The target is a GCN5-related N-acetyltransferase from Enterobacterales.

Target sequence: MSLNENAPENALIRQATIEDVPRILELHFAGLQETNSCSADSSLDADLYQFAQHYQRDDARFVVAVSRQEIIVGMGAVVSVAADHYEIKRMRVASHCRRQGIAQQILDELLTFATRHHPLWDILLDSSQTQTAAHRLYENNGFVCYGEALIGGDIPSYLFRRPGLSSTAQ

Starting antibody Fv, with VH and VL each numbered sequentially: VH: QVQLVQSGAEVKKPGASVKVSCKASGYTFTHYHINWVRQAPGQGLEWMGNIITAVGMSNYNEKFKNRVTMTRDTSTSTVYMELSSLRSEDTAVYYCARIDNGAFDYWGQGTLVTVSS VL: DIVMTQSPDSLAVSLGERATINCKSSQSLYHYYRRRYLLTWYQQKPGQPPKLLIYWASTRASGVPDRFSGSGSGTDFTLTISSLQAEDVAVYYCQNTASKPLTFGGGTKVEIK

Computed backbone of the complex, before any changes:
């Protein structure tokens, strides 16, 4: 018996549409349930319930990763804040699809969007202190930890910053 | 206007189950979580759990985890709470409530469940 | 679980006088992301569901009279009725909404003296 080793599944990264929101919500809550982080308060998820208002804007980008079977297996977003920086949020990859480079593909798309629109702006995010693989991903992409906070309820988190492109590099 | 309308009072024997319904109207059903709270006669309020109506996922108070099931039907904008293996101390008024901004802003009228032999 | 302790269990106040109800939580109710204390107050009259009065420790819900106010921070919270009216006779509950389970205080019965 011969074994066919398939190449790692490539995901297509595309902008999310309103029709993707039901699957986006499934990924969101499944990820929160893995860490027992689901809030009883629906207002903490308001951006996803009001998807068009929050993400269908010129200064925001929400993307999904789609498998060859046309299943959404990952997501992430970048939004402008106060006209002075970007924030990355809602980063998720389905548990059975991790360690296949999907998070990197998502991050590449978000960083490309941010640097095309405002190359000098910093990009901020927070990540749970237990998400060690995510920390390495961000550090490998120019993010530096600058602090800690309790985010999304009682979750100890690291705060990450990616400096905007330096004018001194010109 | 937001309204939560619950099913009528029930009388049950010990060991039975009860299923209480809560029909929502006046808002987008899938945008708000629904919580269940009970109150025994002359007693305070006790949180039982919630359901995330968009995806049907529930979170239960550990006290009830093995006896309670919360479900929803998006086509009728209705949530259900089923409590099994009933005991006399389960005699209470059962409320559904919508949560927004960390507050139960709208409550159902309550459903009295009486458990007696 | 966050334990919510109300005091007193009951109080009698003359019409037009101030009623003060205290609520203490076993740990901070501060929510960093919301920048709020997630402490909620309800009023309950006999045979009725609870009615929302105050959320975020100090924000009055729509339609609630100005005589109701909430204050406090950390673990110590207060509901004040500045001039008690006859219709304010009820049981008052505080609630933790910062973390599950969403526990309630034991209630404070307010009566006319």
């Amino acid at each position: 018996m011969s074994l066919n080793e398939n190449a790692p599944e490539n995901a297509l990264i595309r902008q999310a549409t309103i029709e993707d929101v039901p699957r986006i919500l499934e990924l969101h809550f499944a990820g929160l349930q893995e860490t027992n982080s689901c809030s009883a308060d629906s207002s903490l998820d308001a951006d996803l319930y009001q998807f068009a208002q929050h993400y269908q804007r010129d200064d925001a980008r929400f993307v999904v990763a789609v498998s060859r079977q046309e299943i959404i297996v990952g997501m992430g977003a970048v939004v402008s804040v106060a006209a002075d920086h970007y924030e990355i949020k809602r980063m998720r990859v389905a548990s059975h699809c991790r360690r296949q480079g999907i998070a990197q593909q998502i991050l590449d798309e978000l960083l490309t969007f941010a640097t095309r629109h405002h190359p000098l702006w910093d990009i901020l995010l927070d990540s749970s202190q237990t998400q060690t693989a995510a920390h390495r991903l961000y550090e490998n992409n120019g993010f530096v930890c600058y602090g800690e906070a309790l985010i999304g309820g009682d979750i100890p988190s690291y705060l990450f910053r990616r400096p905007g492109l330096s004018s001194t590099a010109q | 206007q937001v309204q939560l309308v619950q099913s009528g009072a029930e009388v049950k024997k010990p060991g039975a189950s009860v299923k209480v319904s809560c029909k929502a109207s006046g808002y987008t059903f899938t945008h708000y979580h629904i919580n269940w709270v009970r109150q025994a006669p002359g007693q305070g309020l006790e949180w039982m759990g919630n359901i995330i109506t968009a995806v049907g996922m529930s979170n239960y108070n550990e006290k009830f985890k093995n006896r309670v099931t919360m479900t929803r039907d998006t086509s009728t904008s209705t949530v259900y709470m089923e409590l099994s293996s009933l005991r006399s101390e389960d005699t209470a008024v059962y409320y559904c409530a919508r949560i927004d901004n960390g507050a139960f802003d709208y409550w159902g009228q309550g459903t009295l469940v009486t458990v007696s032999s | 679980d966050i334990v919510m302790t109300q005091s007193p269990d009951s109080l009698a106040v003359s019409l037009g006088e101030r009623a003060t109800i205290n609520c203490k939580s076993s740990q901070s109710l501060y929510h960093y992301y919301r920048r709020r204390y997630l402490l909620t107050w309800y009023q309950q009259k006999p045979g009725q569901p609870p009615k929302l009065l105050i959320y975020w420790a100090s924000t009055r819900a729509s339609g609630v009279p100005d005589r109701f106010s909430g204050s406090g921070s950390g673990t110590d919270f207060t509901l004040t009725i500045s001039s008690l009216q006859a219709e304010d006779v009820a049981v008052y509950y505080c609630q933790n909404t910062a973390s599950k389970p969403l526990t309630f205080g034991g209630g404070t019965k307010v009566e006319i003296k």

All structures and binding effects described here are computed rather than measured.

## Candidate 1

VH Y32I/VL Y32T changes a CDR-H1 tyrosine that grazes target Ser42 and a CDR-L1 tyrosine that packs against target strand residues Ala149 and Ile151. The candidate ranks lower than the starting design, which remains the incumbent. No reliable pose emerges, but threonine may be too small to cover that hydrophobic patch.

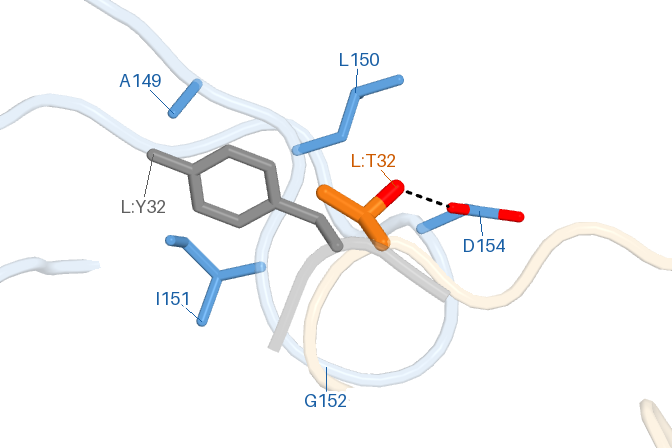
VL Y32T near target Ala149 and Ile151, with the old side chain gray, the new one orange and target residues blue. Dashes in these pictures mark polar contacts in a single prediction; the description keeps to bonds found in a majority of the models.

## Candidate 2

In VH N35H/VL Y32R, the asparagine lies at the edge of target Ala40, and the tyrosine again covers target Ala149 and Ile151. Predicted binding is much weaker, and the complex cannot be modelled with confidence. Both VL Tyr32 replacements fit a preference for an aromatic ring here, although neither is tested alone.

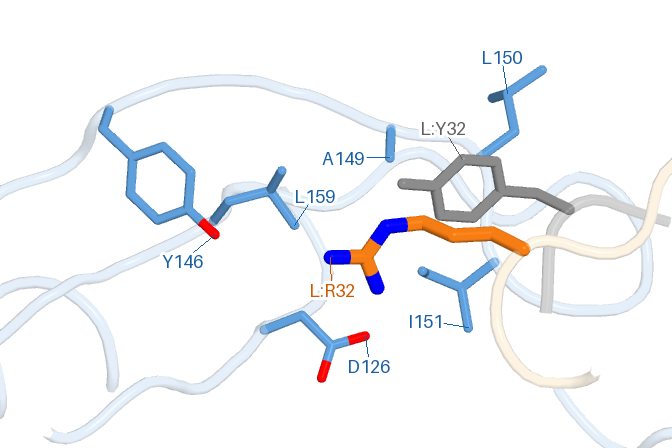
VL Y32R near target Ala149, Ile151 and Leu159.

## Candidate 3

VH M57Y/D100F replaces a CDR-H2 methionine resting on target helix residues Phe29 and Gln33, and a CDR-H3 aspartate that brushes target Asp41 and Ser43. This candidate ranks higher and becomes the incumbent. VH Tyr57 extends the helix contact to Ala30, VH Phe100 packs against Ser43, and VL Ser99 picks up target Asp154. Broader packing is a plausible cause, with the credit unresolved between the mutations.

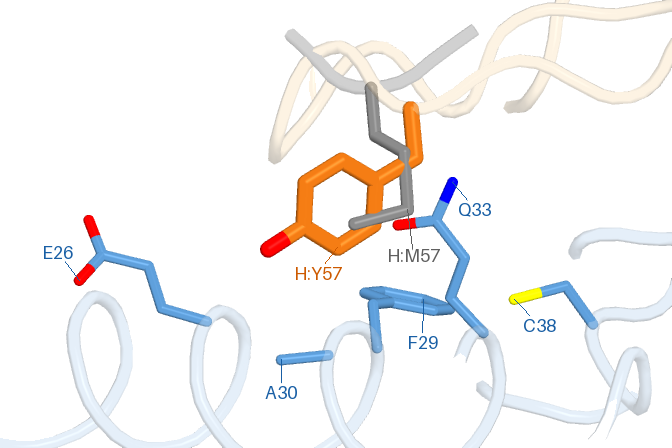
VH M57Y beside target Phe29, Ala30 and Gln33.

## Candidate 4

VH H33K/VL H31T replaces two histidines. VH His33, in CDR-H1, packs against target Ala40 and Ser42 and hydrogen-bonds to Asp45, Tyr49 and the backbone of Ser39 and Ala40; VL His31 rests on target Gly152. The pair ranks far lower, with no dependable pose. A flexible lysine probably cannot reproduce the hydrogen-bond geometry of the compact VH ring.

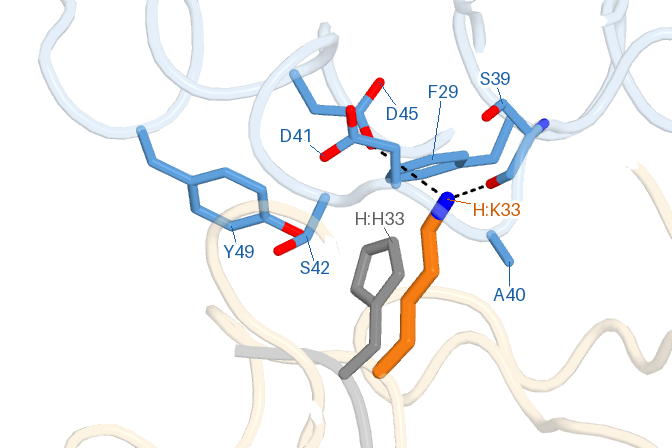
VH H33K among target Ser39, Ala40, Asp45 and Tyr49.

## Candidate 5

VH H33Q/N101Y changes the same VH histidine and a CDR-H3 asparagine whose backbone hydrogen-bonds to target Ser43. Predicted binding is far weaker, and the binder's placement is uncertain. Glutamine can donate and accept hydrogen bonds but may lack the necessary shape; the bulky tyrosine could also interfere.

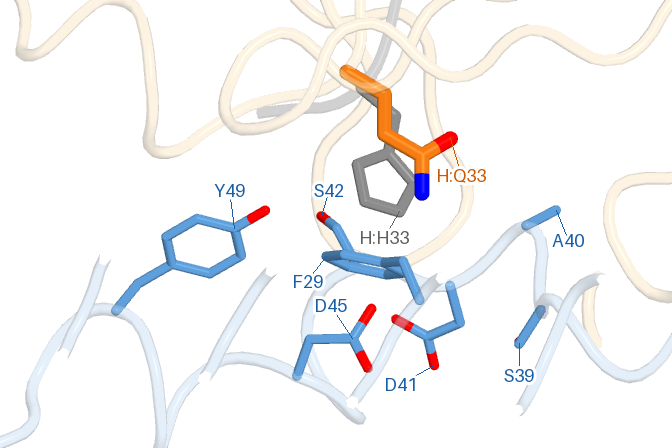
VH H33Q among target Ala40, Ser42, Asp45 and Tyr49.

## Candidate 6

VH T30L/H33A pairs mutation of a threonine that skims target Tyr49 with removal of the histidine ring and its hydrogen-bonding groups. The result ranks lower. VH Leu30 stays peripheral, while VH Ala33 makes only faint contact with target Ala40 and Ser42. VH Ala54 gains packing on Tyr49, but VH Ile99 loses it on Ala40. The missing histidine network is the likely cost.

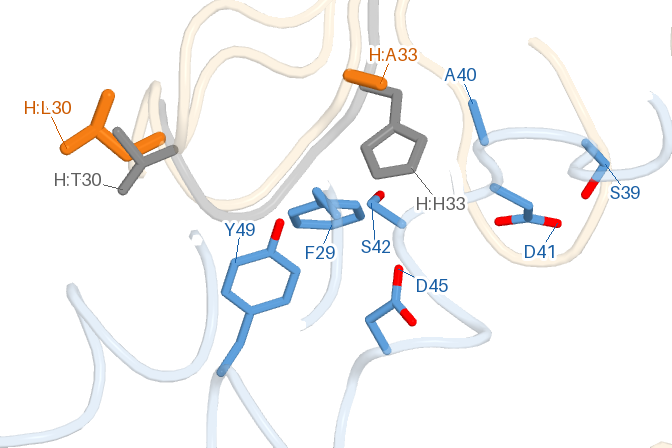
VH T30L/H33A near target Ala40, Ser42 and Tyr49.

## Candidate 7

VH H31M/VL R34E alters a histidine lying against target Tyr49 and a CDR-L1 arginine that hydrogen-bonds to target Ser43 and packs against Ser43 and Leu44. The ranking is essentially unchanged, and the incumbent stays. VH Met31 still meets Tyr49, and VL Glu34 keeps a Ser43 hydrogen bond despite approaching the like-charged target Asp41. Positive charge therefore seems dispensable here, unless the two mutations offset each other.

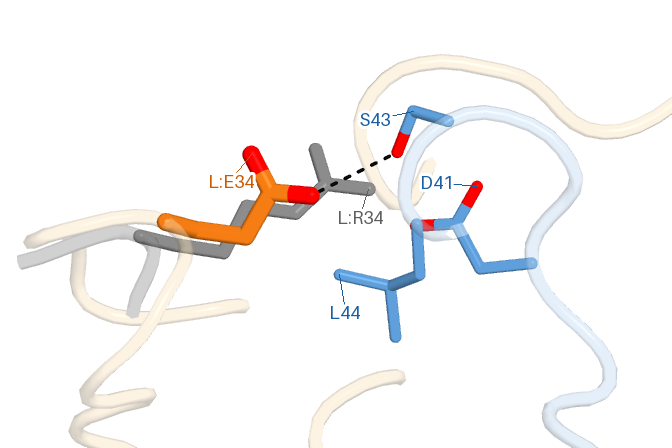
VL R34E beside target Asp41, Ser43 and Leu44.

## Candidate 8

VH H31N/VL R36K changes the histidine on target Tyr49 and a CDR-L1 arginine with no persistent target contact. Predicted binding is stronger, and both mutations enter the incumbent. VH Asn31 keeps the Tyr49 contact, VL Lys36 remains off the interface, and VH Tyr32 and Phe100 now pack against target Ser42. The loops may settle better, but the mutated residues' own contacts do not explain the gain.

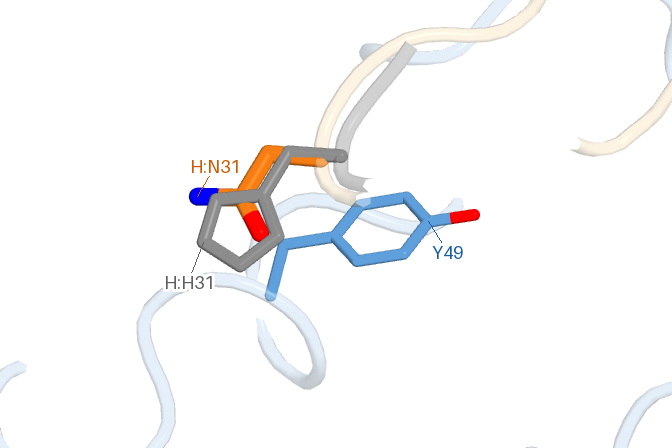
VH H31N beside target Tyr49.

## Candidate 9

VH N35D/VL R34L replaces the asparagine bordering target Ala40 and the arginine that now hydrogen-bonds to both the side chain and backbone of target Ser43. It ranks below the incumbent. VH Asp35 remains marginal, and VL Leu34 trades the hydrogen bonds for packing on target Leu44. The VH Tyr32 contact with Ser42 and VH His33 packing on Tyr49 also disappear. Given the tolerance of glutamate, VL position 34 may need hydrogen bonding more than a particular charge.

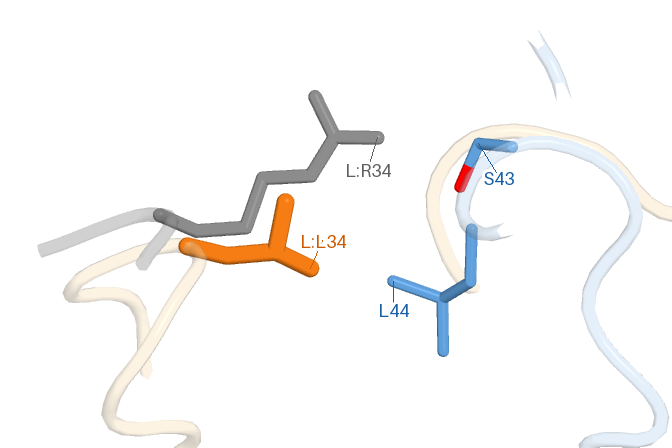
VL R34L beside target Ser43 and Leu44.

## Candidate 10

VH H33F/Y57W exchanges two rings: the histidine bonded to the target's Ser39–Tyr49 stretch, and the tyrosine that covers target Phe29, Ala30 and Gln33 and, in this incumbent, hydrogen-bonds to Glu26. Predicted binding is much weaker, and no convincing complex forms in the model. Phenylalanine lacks histidine's polar nitrogens and tryptophan adds bulk, so either could be responsible.

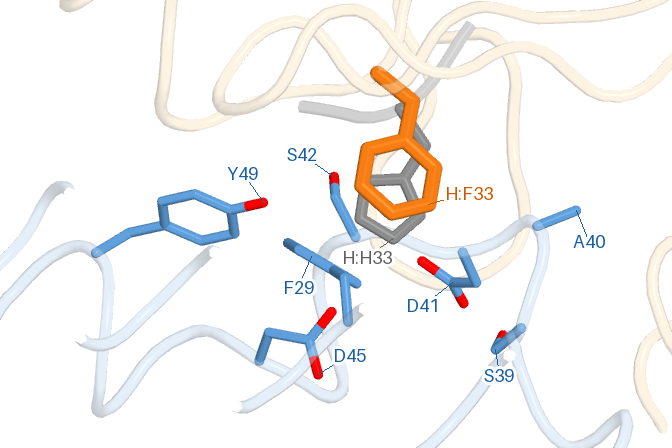
VH H33F among target Phe29, Ala40, Asp45 and Tyr49.

## Candidate 11

VH Y57F/VL K100R removes the hydroxyl facing target Glu26 and replaces a CDR-L3 lysine bonded to the backbone of target Cys38. This combination ranks far lower. VH Phe57 preserves the helix packing but loses the Glu26 bond, and VH Tyr32 no longer packs on target Ser42. VL Arg100 bonds to the target backbone at both Asn36 and Cys38, which makes the missing hydroxyl the more likely, though unproven, cause.

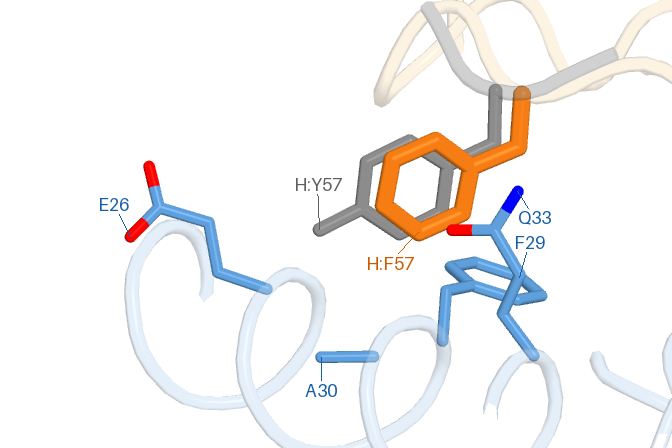
VH Y57F beside target Glu26, Phe29, Ala30 and Gln33.

## Candidate 12

VH T30S/Y57W trims the threonine at the fringe of target Tyr49 and enlarges the ring on the target's Glu26–Gln33 helix. The candidate ranks far below the incumbent. VH Ser30 remains peripheral, while VH Trp57 keeps the helix contacts and packs against Glu26 without hydrogen-bonding to it. Extra aromatic surface apparently does not substitute for tyrosine's shape and polar tip.

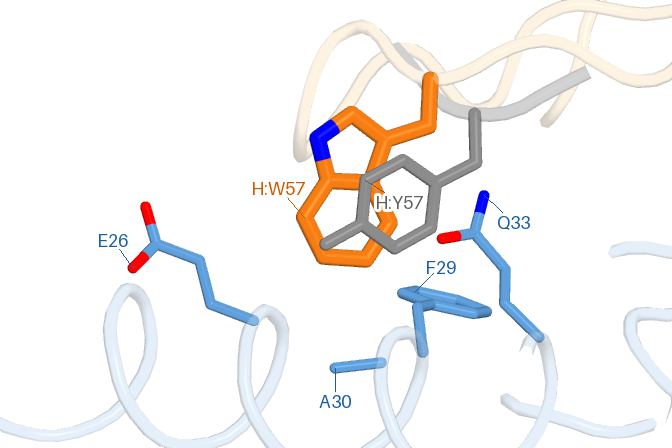
VH Y57W against target Glu26, Phe29, Ala30 and Gln33.

## Candidate 13

In VH I99Q/VL Y33H, the CDR-H3 isoleucine packs against target Ala40 and Asp41, with its backbone bonded to Ser42. The CDR-L1 tyrosine lies against target Asp126 and Ile151 and hydrogen-bonds to Asp126. Predicted binding is far weaker, and the pose is unresolved. Glutamine may suit the Ala40 surface poorly, and histidine may fall short of Asp126.

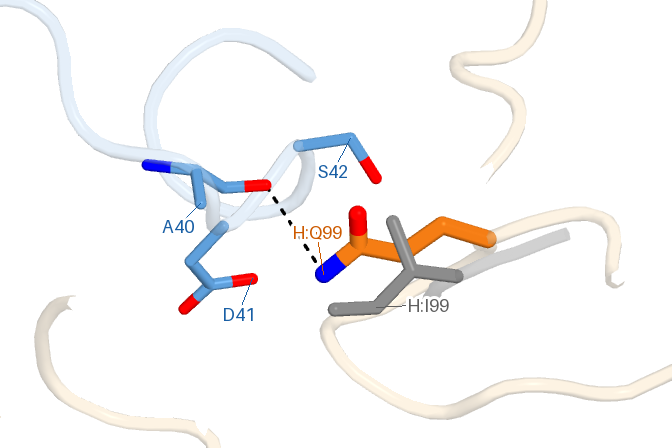
VH I99Q near target Ala40, Asp41 and Ser42.

## Candidate 14

VH F100D/VL L38V restores the original aspartate in place of a phenylalanine touching target Ser42, Ser43 and Ala46, and shortens a leucine with no lasting target contact. The candidate ranks higher and takes over as incumbent. VH Asp100 only grazes target Asp41 and Ser43, VL Val38 stays off the interface, and VH Tyr32 loses its Ser42 packing. However, VH Asn59 gains packing and a hydrogen bond to the backbone of target Cys38, and VL Lys100 bonds to that of Asn36. An indirect adjustment against this target loop may explain the gain, and VH Phe100 appears unnecessary.

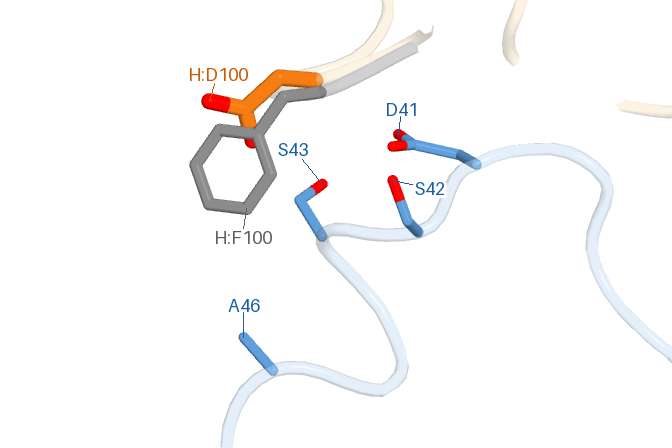
VH F100D near target Asp41, Ser42, Ser43 and Ala46.

## Candidate 15

VH Y57L/VL Y33L replaces the tyrosine on target Phe29, Ala30 and Gln33, now without its Glu26 bond, and the tyrosine engaging target Asp126 and Ile151. Predicted binding is much weaker. VH Leu57 loses Ala30, while VL Leu33 loses Asp126 and scarcely reaches Ile151. The recently gained contacts with target Asn36 and Cys38 vanish, although VL Arg34 forms a salt bridge with target Asp41. Leucine probably lacks the reach needed at one or both sites.

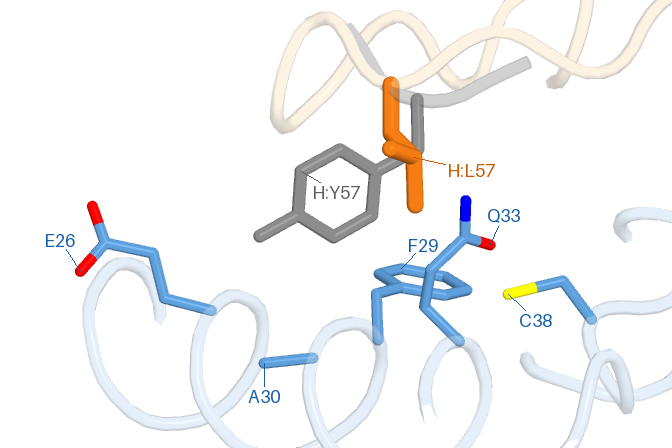
VH Y57L beside target Phe29, Ala30 and Gln33.

## Final design and target preferences

Candidate 14 is the best overall, carrying VH H31N/M57Y and VL R36K/L38V. It ranks far higher than the starting design, and its predicted interface is moderately confident.

Final sequence: VH: QVQLVQSGAEVKKPGASVKVSCKASGYTFTNYHINWVRQAPGQGLEWMGNIITAVGYSNYNEKFKNRVTMTRDTSTSTVYMELSSLRSEDTAVYYCARIDNGAFDYWGQGTLVTVSS VL: DIVMTQSPDSLAVSLGERATINCKSSQSLYHYYRRKYVLTWYQQKPGQPPKLLIYWASTRASGVPDRFSGSGSGTDFTLTISSLQAEDVAVYYCQNTASKPLTFGGGTKVEIK

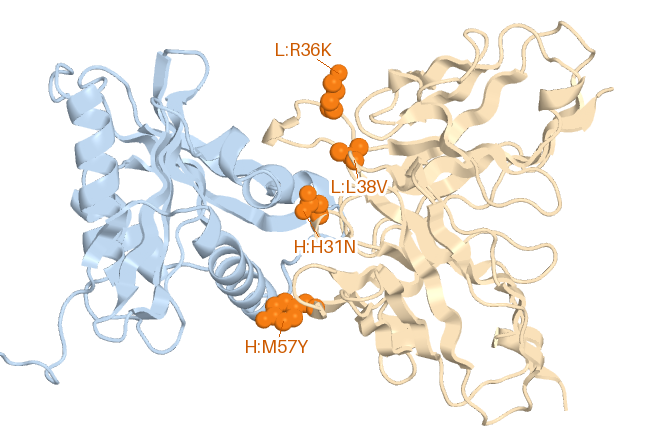
The final complex, with the target pale blue, the binder pale orange and side chains that differ from the start as orange spheres.

The predictions favor a compact, hydrogen-bonding histidine at VH 33, facing target Ser39, Ala40, Ser42 and Tyr49. Hydrophobic VH Ile99 packs on Ala40, while the CDR-H3 backbone bonds to Asp41 through Ser43. On the target helix around Phe29, they favor tyrosine at VH 57, flanked by VH Ile52 and Val55. The target's strands appear to suit tyrosines at VL 32 and 33, which cover Ala149, Ile151 and Leu159 and hydrogen-bond to Asp126. Polar side chains at VL 34, VH 59 and VL 100 engage target Ser43 and the backbone at Asn36 and Cys38.

Because mutations come in pairs, these preferences remain inferences. The predictions argue against replacing VH His33 or the tyrosines at VH 57, VL 32 and VL 33, even with another ring where that is tried, and against trading hydrogen bonds to target Ser43 for hydrophobic packing. VH 31 and VH 100 appear more tolerant of change.